Scientist: How does a binder cover exposed methionines and a proline while also satisfying the arginines beside them? That is the problem at this site on a DUF1488 family protein from Burkholderiales.

The target sequence is MSDAPYFHDASGTVRFWVGVEGGNHVSASIGREALRYHFRAAEGVDSLETFGRHVPEIEAAVRRRLAQGAMEPVMLREHDMRVAEG

The starting minibinder is SKMMILVKLAMKFVKKNRNKFKNMIREHGVDSIEFEKEFRKILDKEIAKLAKKKGLKLTKKEHSRVRNTVVLEGLEFLEVELAAEQ

Colleague: The binder's third helix lies across target Pro73 and Met75, with glutamates reaching target Arg15 and Arg77, while its second helix meets target Met71. All structures and binding effects here come from computation rather than measurement.

Scientist: Does the binder swap p.Asn68Tyr strengthen binding?

Colleague: No, predicted binding gets weaker. Asn68 hydrogen-bonds to target Glu72 and rests against target Pro73. The tyrosine cannot be placed reliably, so the cause is unclear.

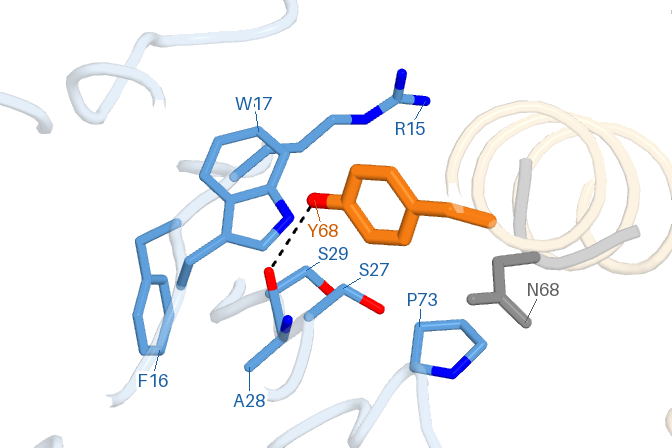
The p.Asn68Tyr swap, old side chain gray and new orange, with target Trp17, Ser27 and Pro73 in blue. Each close-up shows one of several predicted models, with close polar atoms joined by dashes; the discussion ignores those that don't recur across predictions.

Scientist: Would p.Leu75Tyr with p.Glu79Asp disrupt binding?

Colleague: No, modelled binding looks undisturbed. Tyrosine touches target Met75 as leucine does, but the shorter Asp79 loses the salt bridge to target Arg77, and binder Glu36 releases target Arg65 and Met71. The contacts don't explain why this costs so little. The start remains the best design so far.

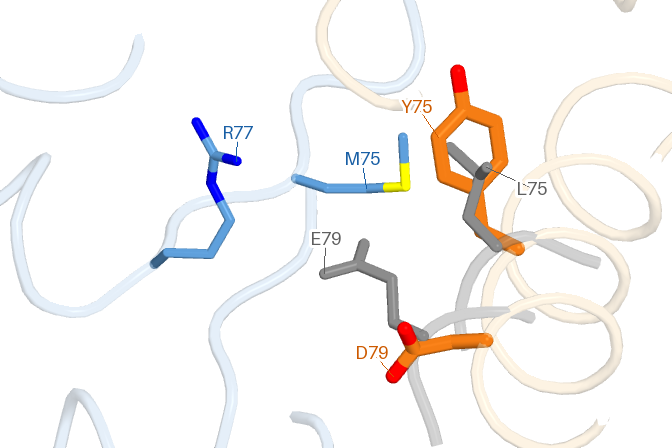
Binder p.Leu75Tyr and p.Glu79Asp beside target Met75 and Arg77.

Scientist: How would you classify p.Glu73Asp with p.Leu75Val: affinity-enhancing, affinity-reducing or neutral?

Colleague: Affinity-enhancing, by a large predicted margin, and both swaps carry forward. Asp73 keeps the salt bridge to target Arg15, Val75 stays against target Met75, and binder Asn68 now reaches target Ser27. Shorter side chains may let the helix settle closer, though neither swap can be credited alone.

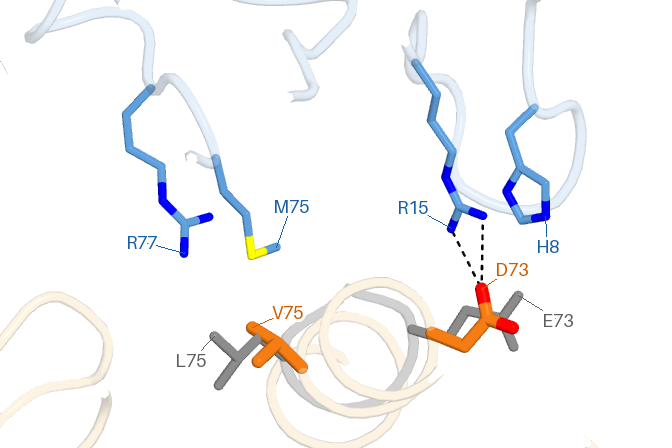
Binder p.Glu73Asp and p.Leu75Val with target Arg15 and Met75.

Scientist: Is p.Glu76Leu likely to strengthen binding?

Colleague: No, it is predicted to weaken it. Glu76 lies against target Ser11, and leucine touches target Ala10 as well. The extra contact may not pay for putting a purely nonpolar group beside a hydroxyl and backbone atoms.

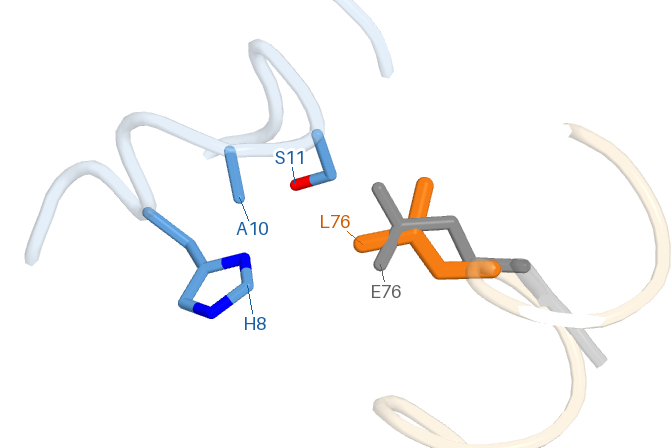
Binder p.Glu76Leu near target His8, Ala10 and Ser11.

Scientist: Does p.Glu76His strengthen binding?

Colleague: Yes, predicted binding is stronger, and His76 joins the best design so far. It keeps glutamate's contact with target Ser11 and adds a hydrogen bond to the backbone of target Ala10. Histidine can donate such a bond, unlike leucine or charged glutamate, which plausibly explains the gain.

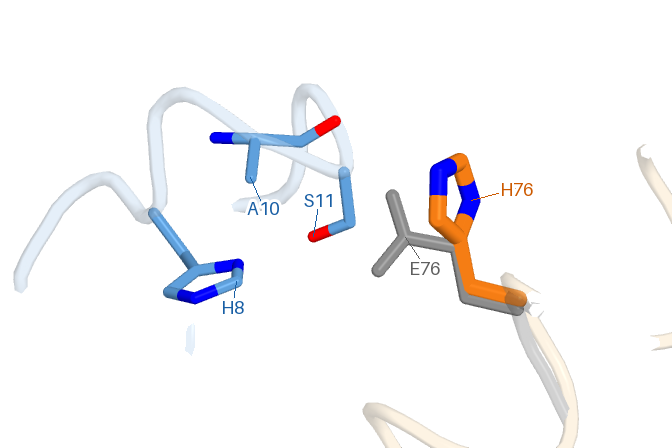
Binder p.Glu76His near target His8, Ala10 and Ser11.

Scientist: Would p.Val71Leu disrupt binding?

Colleague: Yes, modelled binding suffers. Either side chain touches target Pro73, but with leucine, binder Glu36 and Arg40 lose their hydrogen bonds to the target backbone at Met71, and Arg40 also its bond at Pro73. The longer side chain may nudge the second helix away.

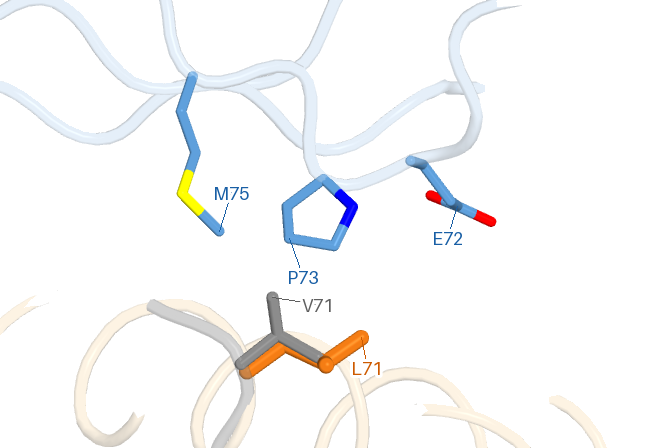
Binder p.Val71Leu beside target Pro73 and Met75.

Scientist: How would you classify p.Asn23Lys, p.Glu36Met and p.Leu72Met together?

Colleague: Affinity-enhancing in the prediction, so all three are kept. Position 36 trades polar links to target Arg65 and Met71 for packing against target Met75, which binder Val71 now touches too. Met72 covers target Arg15, Pro73 and Met75 as leucine does, and position 23 makes no lasting contact either way. Better nonpolar burial may outweigh binder Arg40 losing its backbone bonds to target Met71 and Pro73, but no swap is isolated.

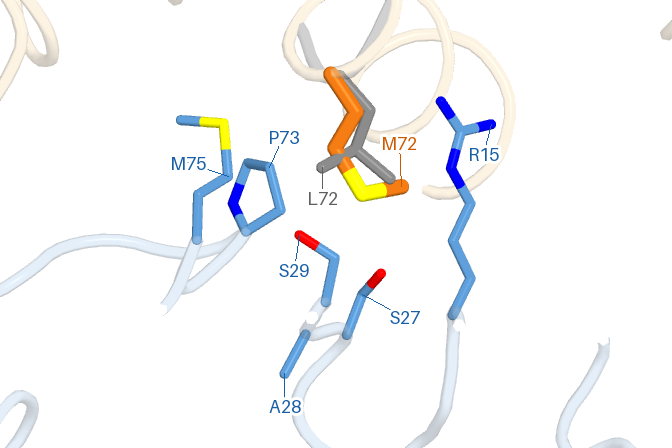
Binder p.Leu72Met with target Arg15, Pro73 and Met75.

Scientist: Are p.Met36Leu, p.Val71Leu and p.Glu79Gln likely to strengthen binding?

Colleague: No, they are expected to weaken it. Leu36 only grazes target Met75, neutral Gln79 loses the salt bridge to target Arg77, and binder Arg40 stops packing against target Met71. Leu71 keeps valine's partners, but it is unfavorable alone in the earlier design, so any of the three could contribute.

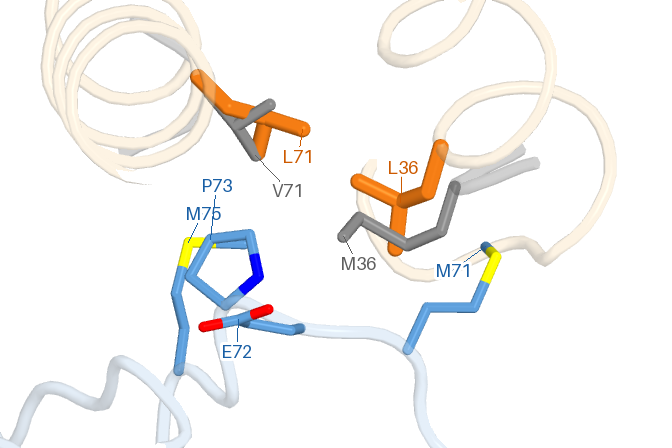
Binder p.Val71Leu and p.Met36Leu with target Met71, Pro73 and Met75.

Scientist: Does p.Met72Glu with p.Val75Ile strengthen binding?

Colleague: No, computed binding stays about the same, and neither is kept. Binder Glu72 retains methionine's partners and adds a hydrogen bond to target Ser29. Ile75 still meets target Met75, but binder Met36 and Val71 leave that residue, so gains and losses may cancel.

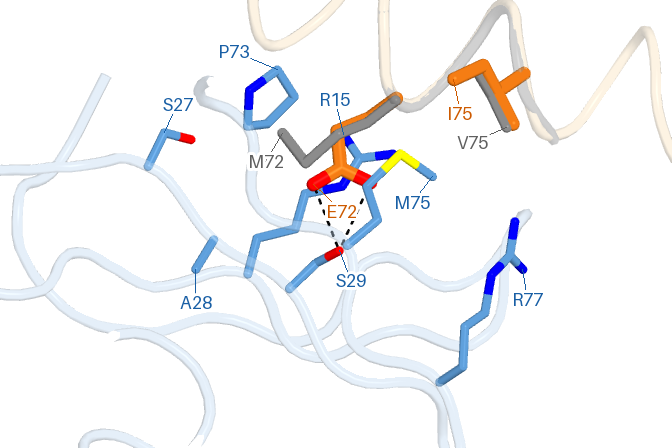
Binder p.Met72Glu and p.Val75Ile with target Arg15, Ser29 and Met75.

Scientist: Would p.Met3Leu, p.Leu43Ala and p.Val75Ile disrupt binding?

Colleague: No, predicted binding is about unchanged, and the best design so far stands. Positions 3 and 43 have no stable target partner before or after. Ile75 keeps valine's contact with target Met75, while binder Met36 and Val71 again lose theirs.

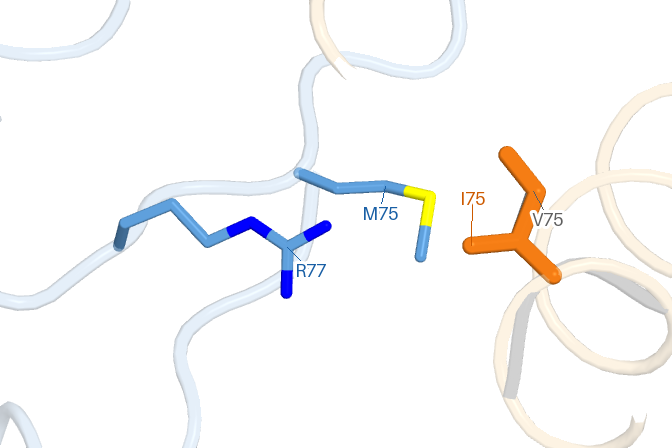
Binder p.Val75Ile beside target Met75 and Arg77.

Scientist: Which class fits the design with p.Ile33His, p.Arg40Ile and p.Thr69Trp?

Colleague: Affinity-reducing, as modelled. Positions 33 and 40 still touch target Met71, but isoleucine cannot replace arginine's hydrogen bond to the backbone of target Glu72, one possible cause. Trp69, for all its bulk, only brushes target Arg15, as threonine does, and target Tyr6.

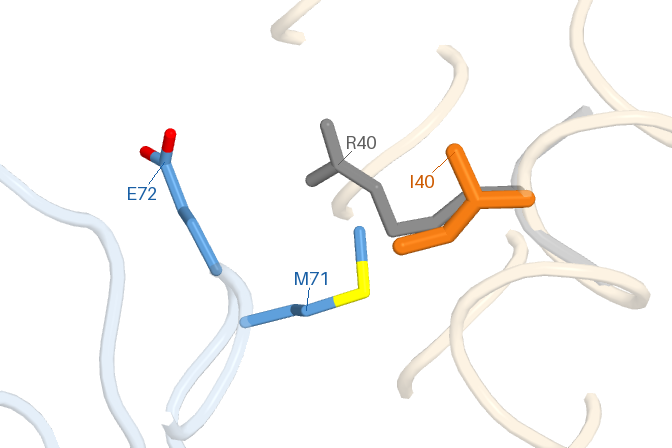
Binder p.Arg40Ile beside target Met71 and Glu72.

Scientist: Is p.Asn68Tyr with p.Val75Glu likely to strengthen binding?

Colleague: No, it is predicted to weaken it greatly. Tyr68 keeps asparagine's contacts with target Ser27, Glu72 and Pro73, and Glu75 stays on target Met75, so the contacts alone don't explain it. A crowded ring or a charge against methionine could be costly.

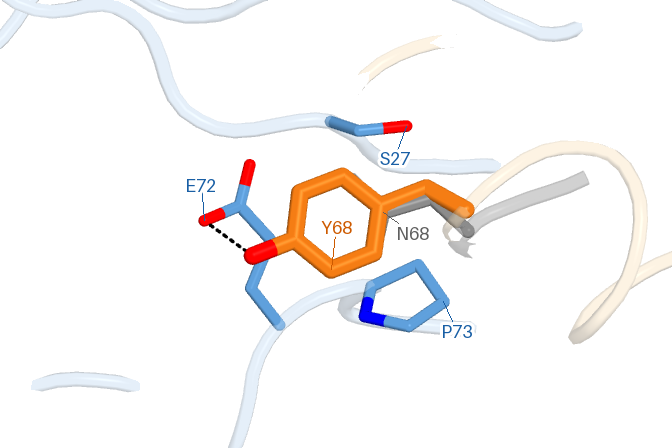
Binder p.Asn68Tyr with target Ser27, Glu72 and Pro73.

Scientist: Do p.Val30Glu, p.Val71Met and p.Met72Val strengthen binding?

Colleague: No, computed binding gets far weaker. Position 30 goes from grazing target Arg77 to a salt bridge with it, and Val72 adds target Ser29 to methionine's partners. However, binder position 71 loses target Met75, and binder Arg40 slips off target Met71. Disturbed central packing may outweigh a new charge pair at the rim.

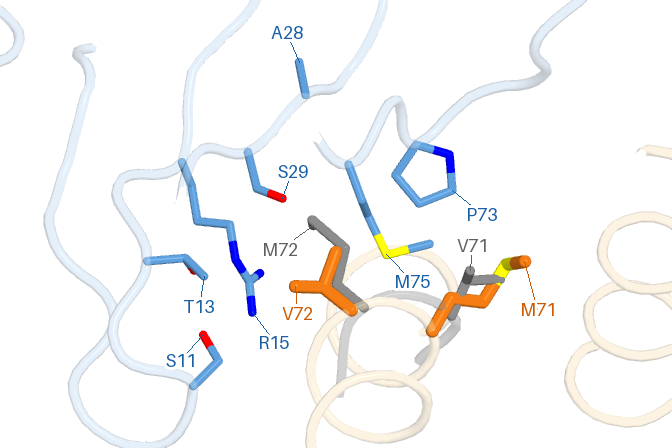
Binder p.Met72Val and p.Val71Met with target Ser29, Pro73 and Met75.

Scientist: Would p.Asn68Trp disrupt binding?

Colleague: Yes, predicted binding is severely disrupted. Tryptophan keeps asparagine's partners, even the hydrogen bond to target Glu72, but binder Arg40 and Val71 lose their packing against target Met71 and Met75, respectively. Together with the tyrosine designs, this suggests there is little room for a large ring.

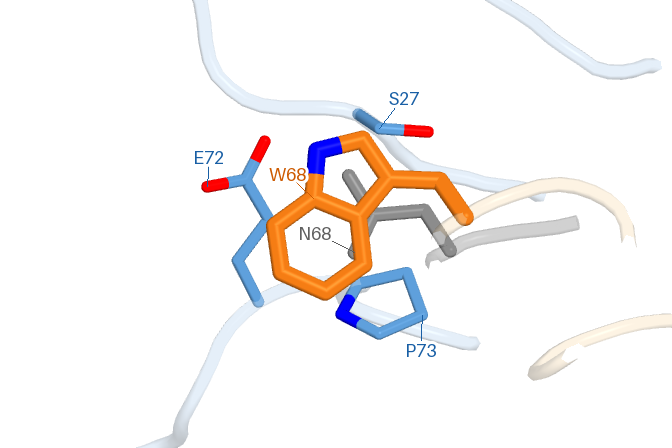
Binder p.Asn68Trp with target Ser27, Glu72 and Pro73.

Scientist: How would you classify p.Lys37Thr, p.Val75Tyr and p.Glu79Lys?

Colleague: Affinity-reducing, by prediction. Thr37 still touches target Met71 and Tyr75 target Met75, though binder Val71 loses the latter. Lys79 gives up the salt bridge to target Arg77 and brings a like charge to that region, which may contribute.

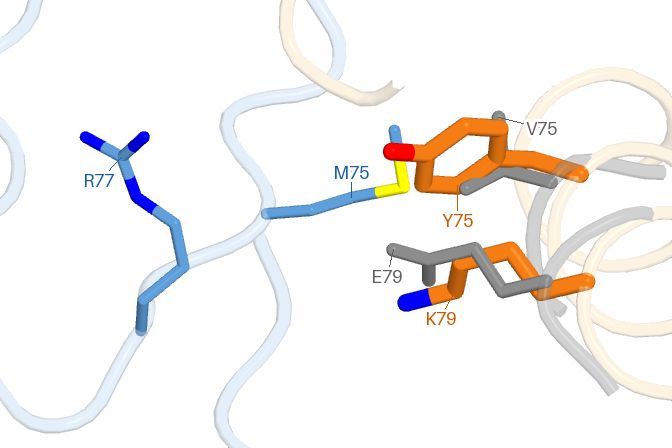
Binder p.Val75Tyr and p.Glu79Lys beside target Met75 and Arg77.

Scientist: Are p.Arg40Lys, p.Arg65Tyr and p.Arg67Glu likely to strengthen binding?

Colleague: No, they are expected to be neutral and are not kept. Lys40 preserves arginine's contact with target Met71 and its bond to the backbone of target Glu72. Tyr65 stays on target Met1 and exchanges a salt bridge to target Asp3 for packing against target Trp17, perhaps an even trade. Position 67 loses only a glancing contact.

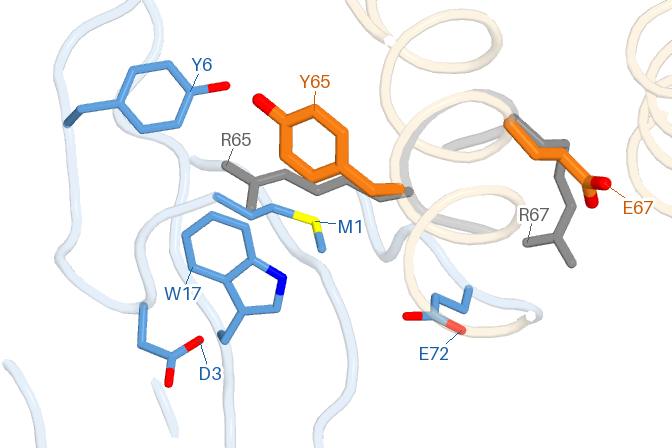
Binder p.Arg65Tyr and p.Arg67Glu with target Met1, Asp3, Trp17 and Glu72.

Scientist: Do p.Val30Gln, p.Met36Ile and p.Asp73Tyr strengthen binding?

Colleague: No, modelled binding gets much weaker. Tyr73 abandons the salt bridge to target Arg15 and hydrogen-bonds to target His8 instead. Ile36 merely skims target Met75, and position 30 remains marginal. The lost charge pair and looser packing are both plausible causes.

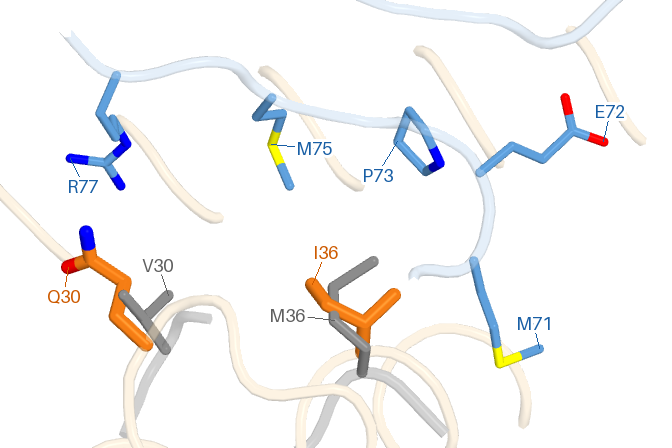
Binder p.Met36Ile and p.Val30Gln with target Met71, Met75 and Arg77.

Scientist: Would p.Lys20Glu with p.Arg65Lys disrupt binding?

Colleague: No, predicted binding looks undisturbed, and neither swap is kept. Position 20 has no lasting target contact either way. Lys65 loses arginine's contact with target Met1 but holds the salt bridge to target Asp3, which may be enough.

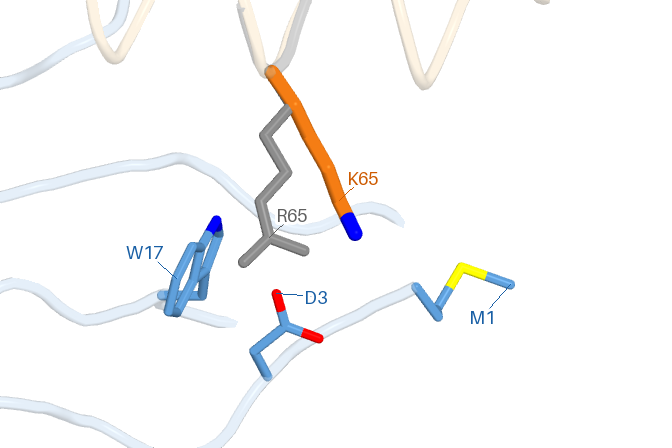
Binder p.Arg65Lys near target Met1, Asp3 and Trp17.

Scientist: Which design is best overall?

Colleague: The one carrying p.Asn23Lys, p.Glu36Met, p.Leu72Met, p.Glu73Asp, p.Leu75Val and p.Glu76His. It is predicted to bind far better than the start, with a confidently modelled interface.

Its sequence is SKMMILVKLAMKFVKKNRNKFKKMIREHGVDSIEFMKEFRKILDKEIAKLAKKKGLKLTKKEHSRVRNTVVMDGVHFLEVELAAEQ

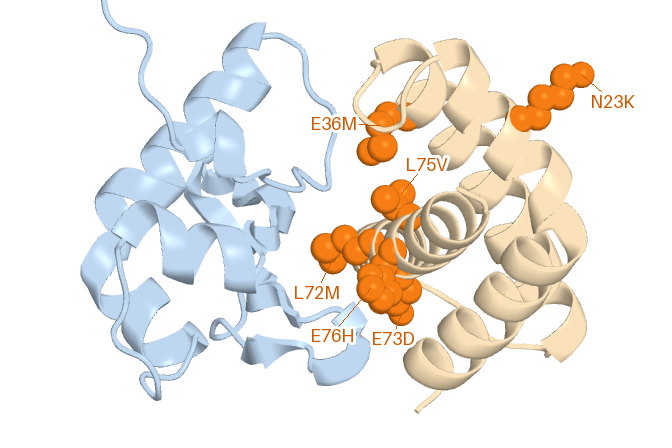
The whole final complex, target pale blue and binder pale orange, with side chains that differ from the start as orange spheres.

Scientist: So what does this target want from a binder?

Colleague: The predictions favor closely fitted nonpolar cover over target Pro73 and Met75, supplied by binder Met36, Val71, Met72 and Val75. Binder Ile33, Lys37 and Arg40 lie against target Met71, and position 40 seems to want a long hydrogen-bond donor, arginine or lysine. Around that center, they favor acids at binder 31 and 79 for target Arg77, Asp73 for target Arg15, a compact polar Asn68, and His76 to bond with the backbone of target Ala10. Binder position 65 looks tolerant, as do glutamate at 72 and isoleucine at 75 in the combinations seen.

Single swaps argue against large rings at binder 68 and leucine at 71 or 76. Combined swaps suggest, less firmly, avoiding branched replacements for Met36, a charge at 75, a positive residue at 79, or loss of the acid at 73.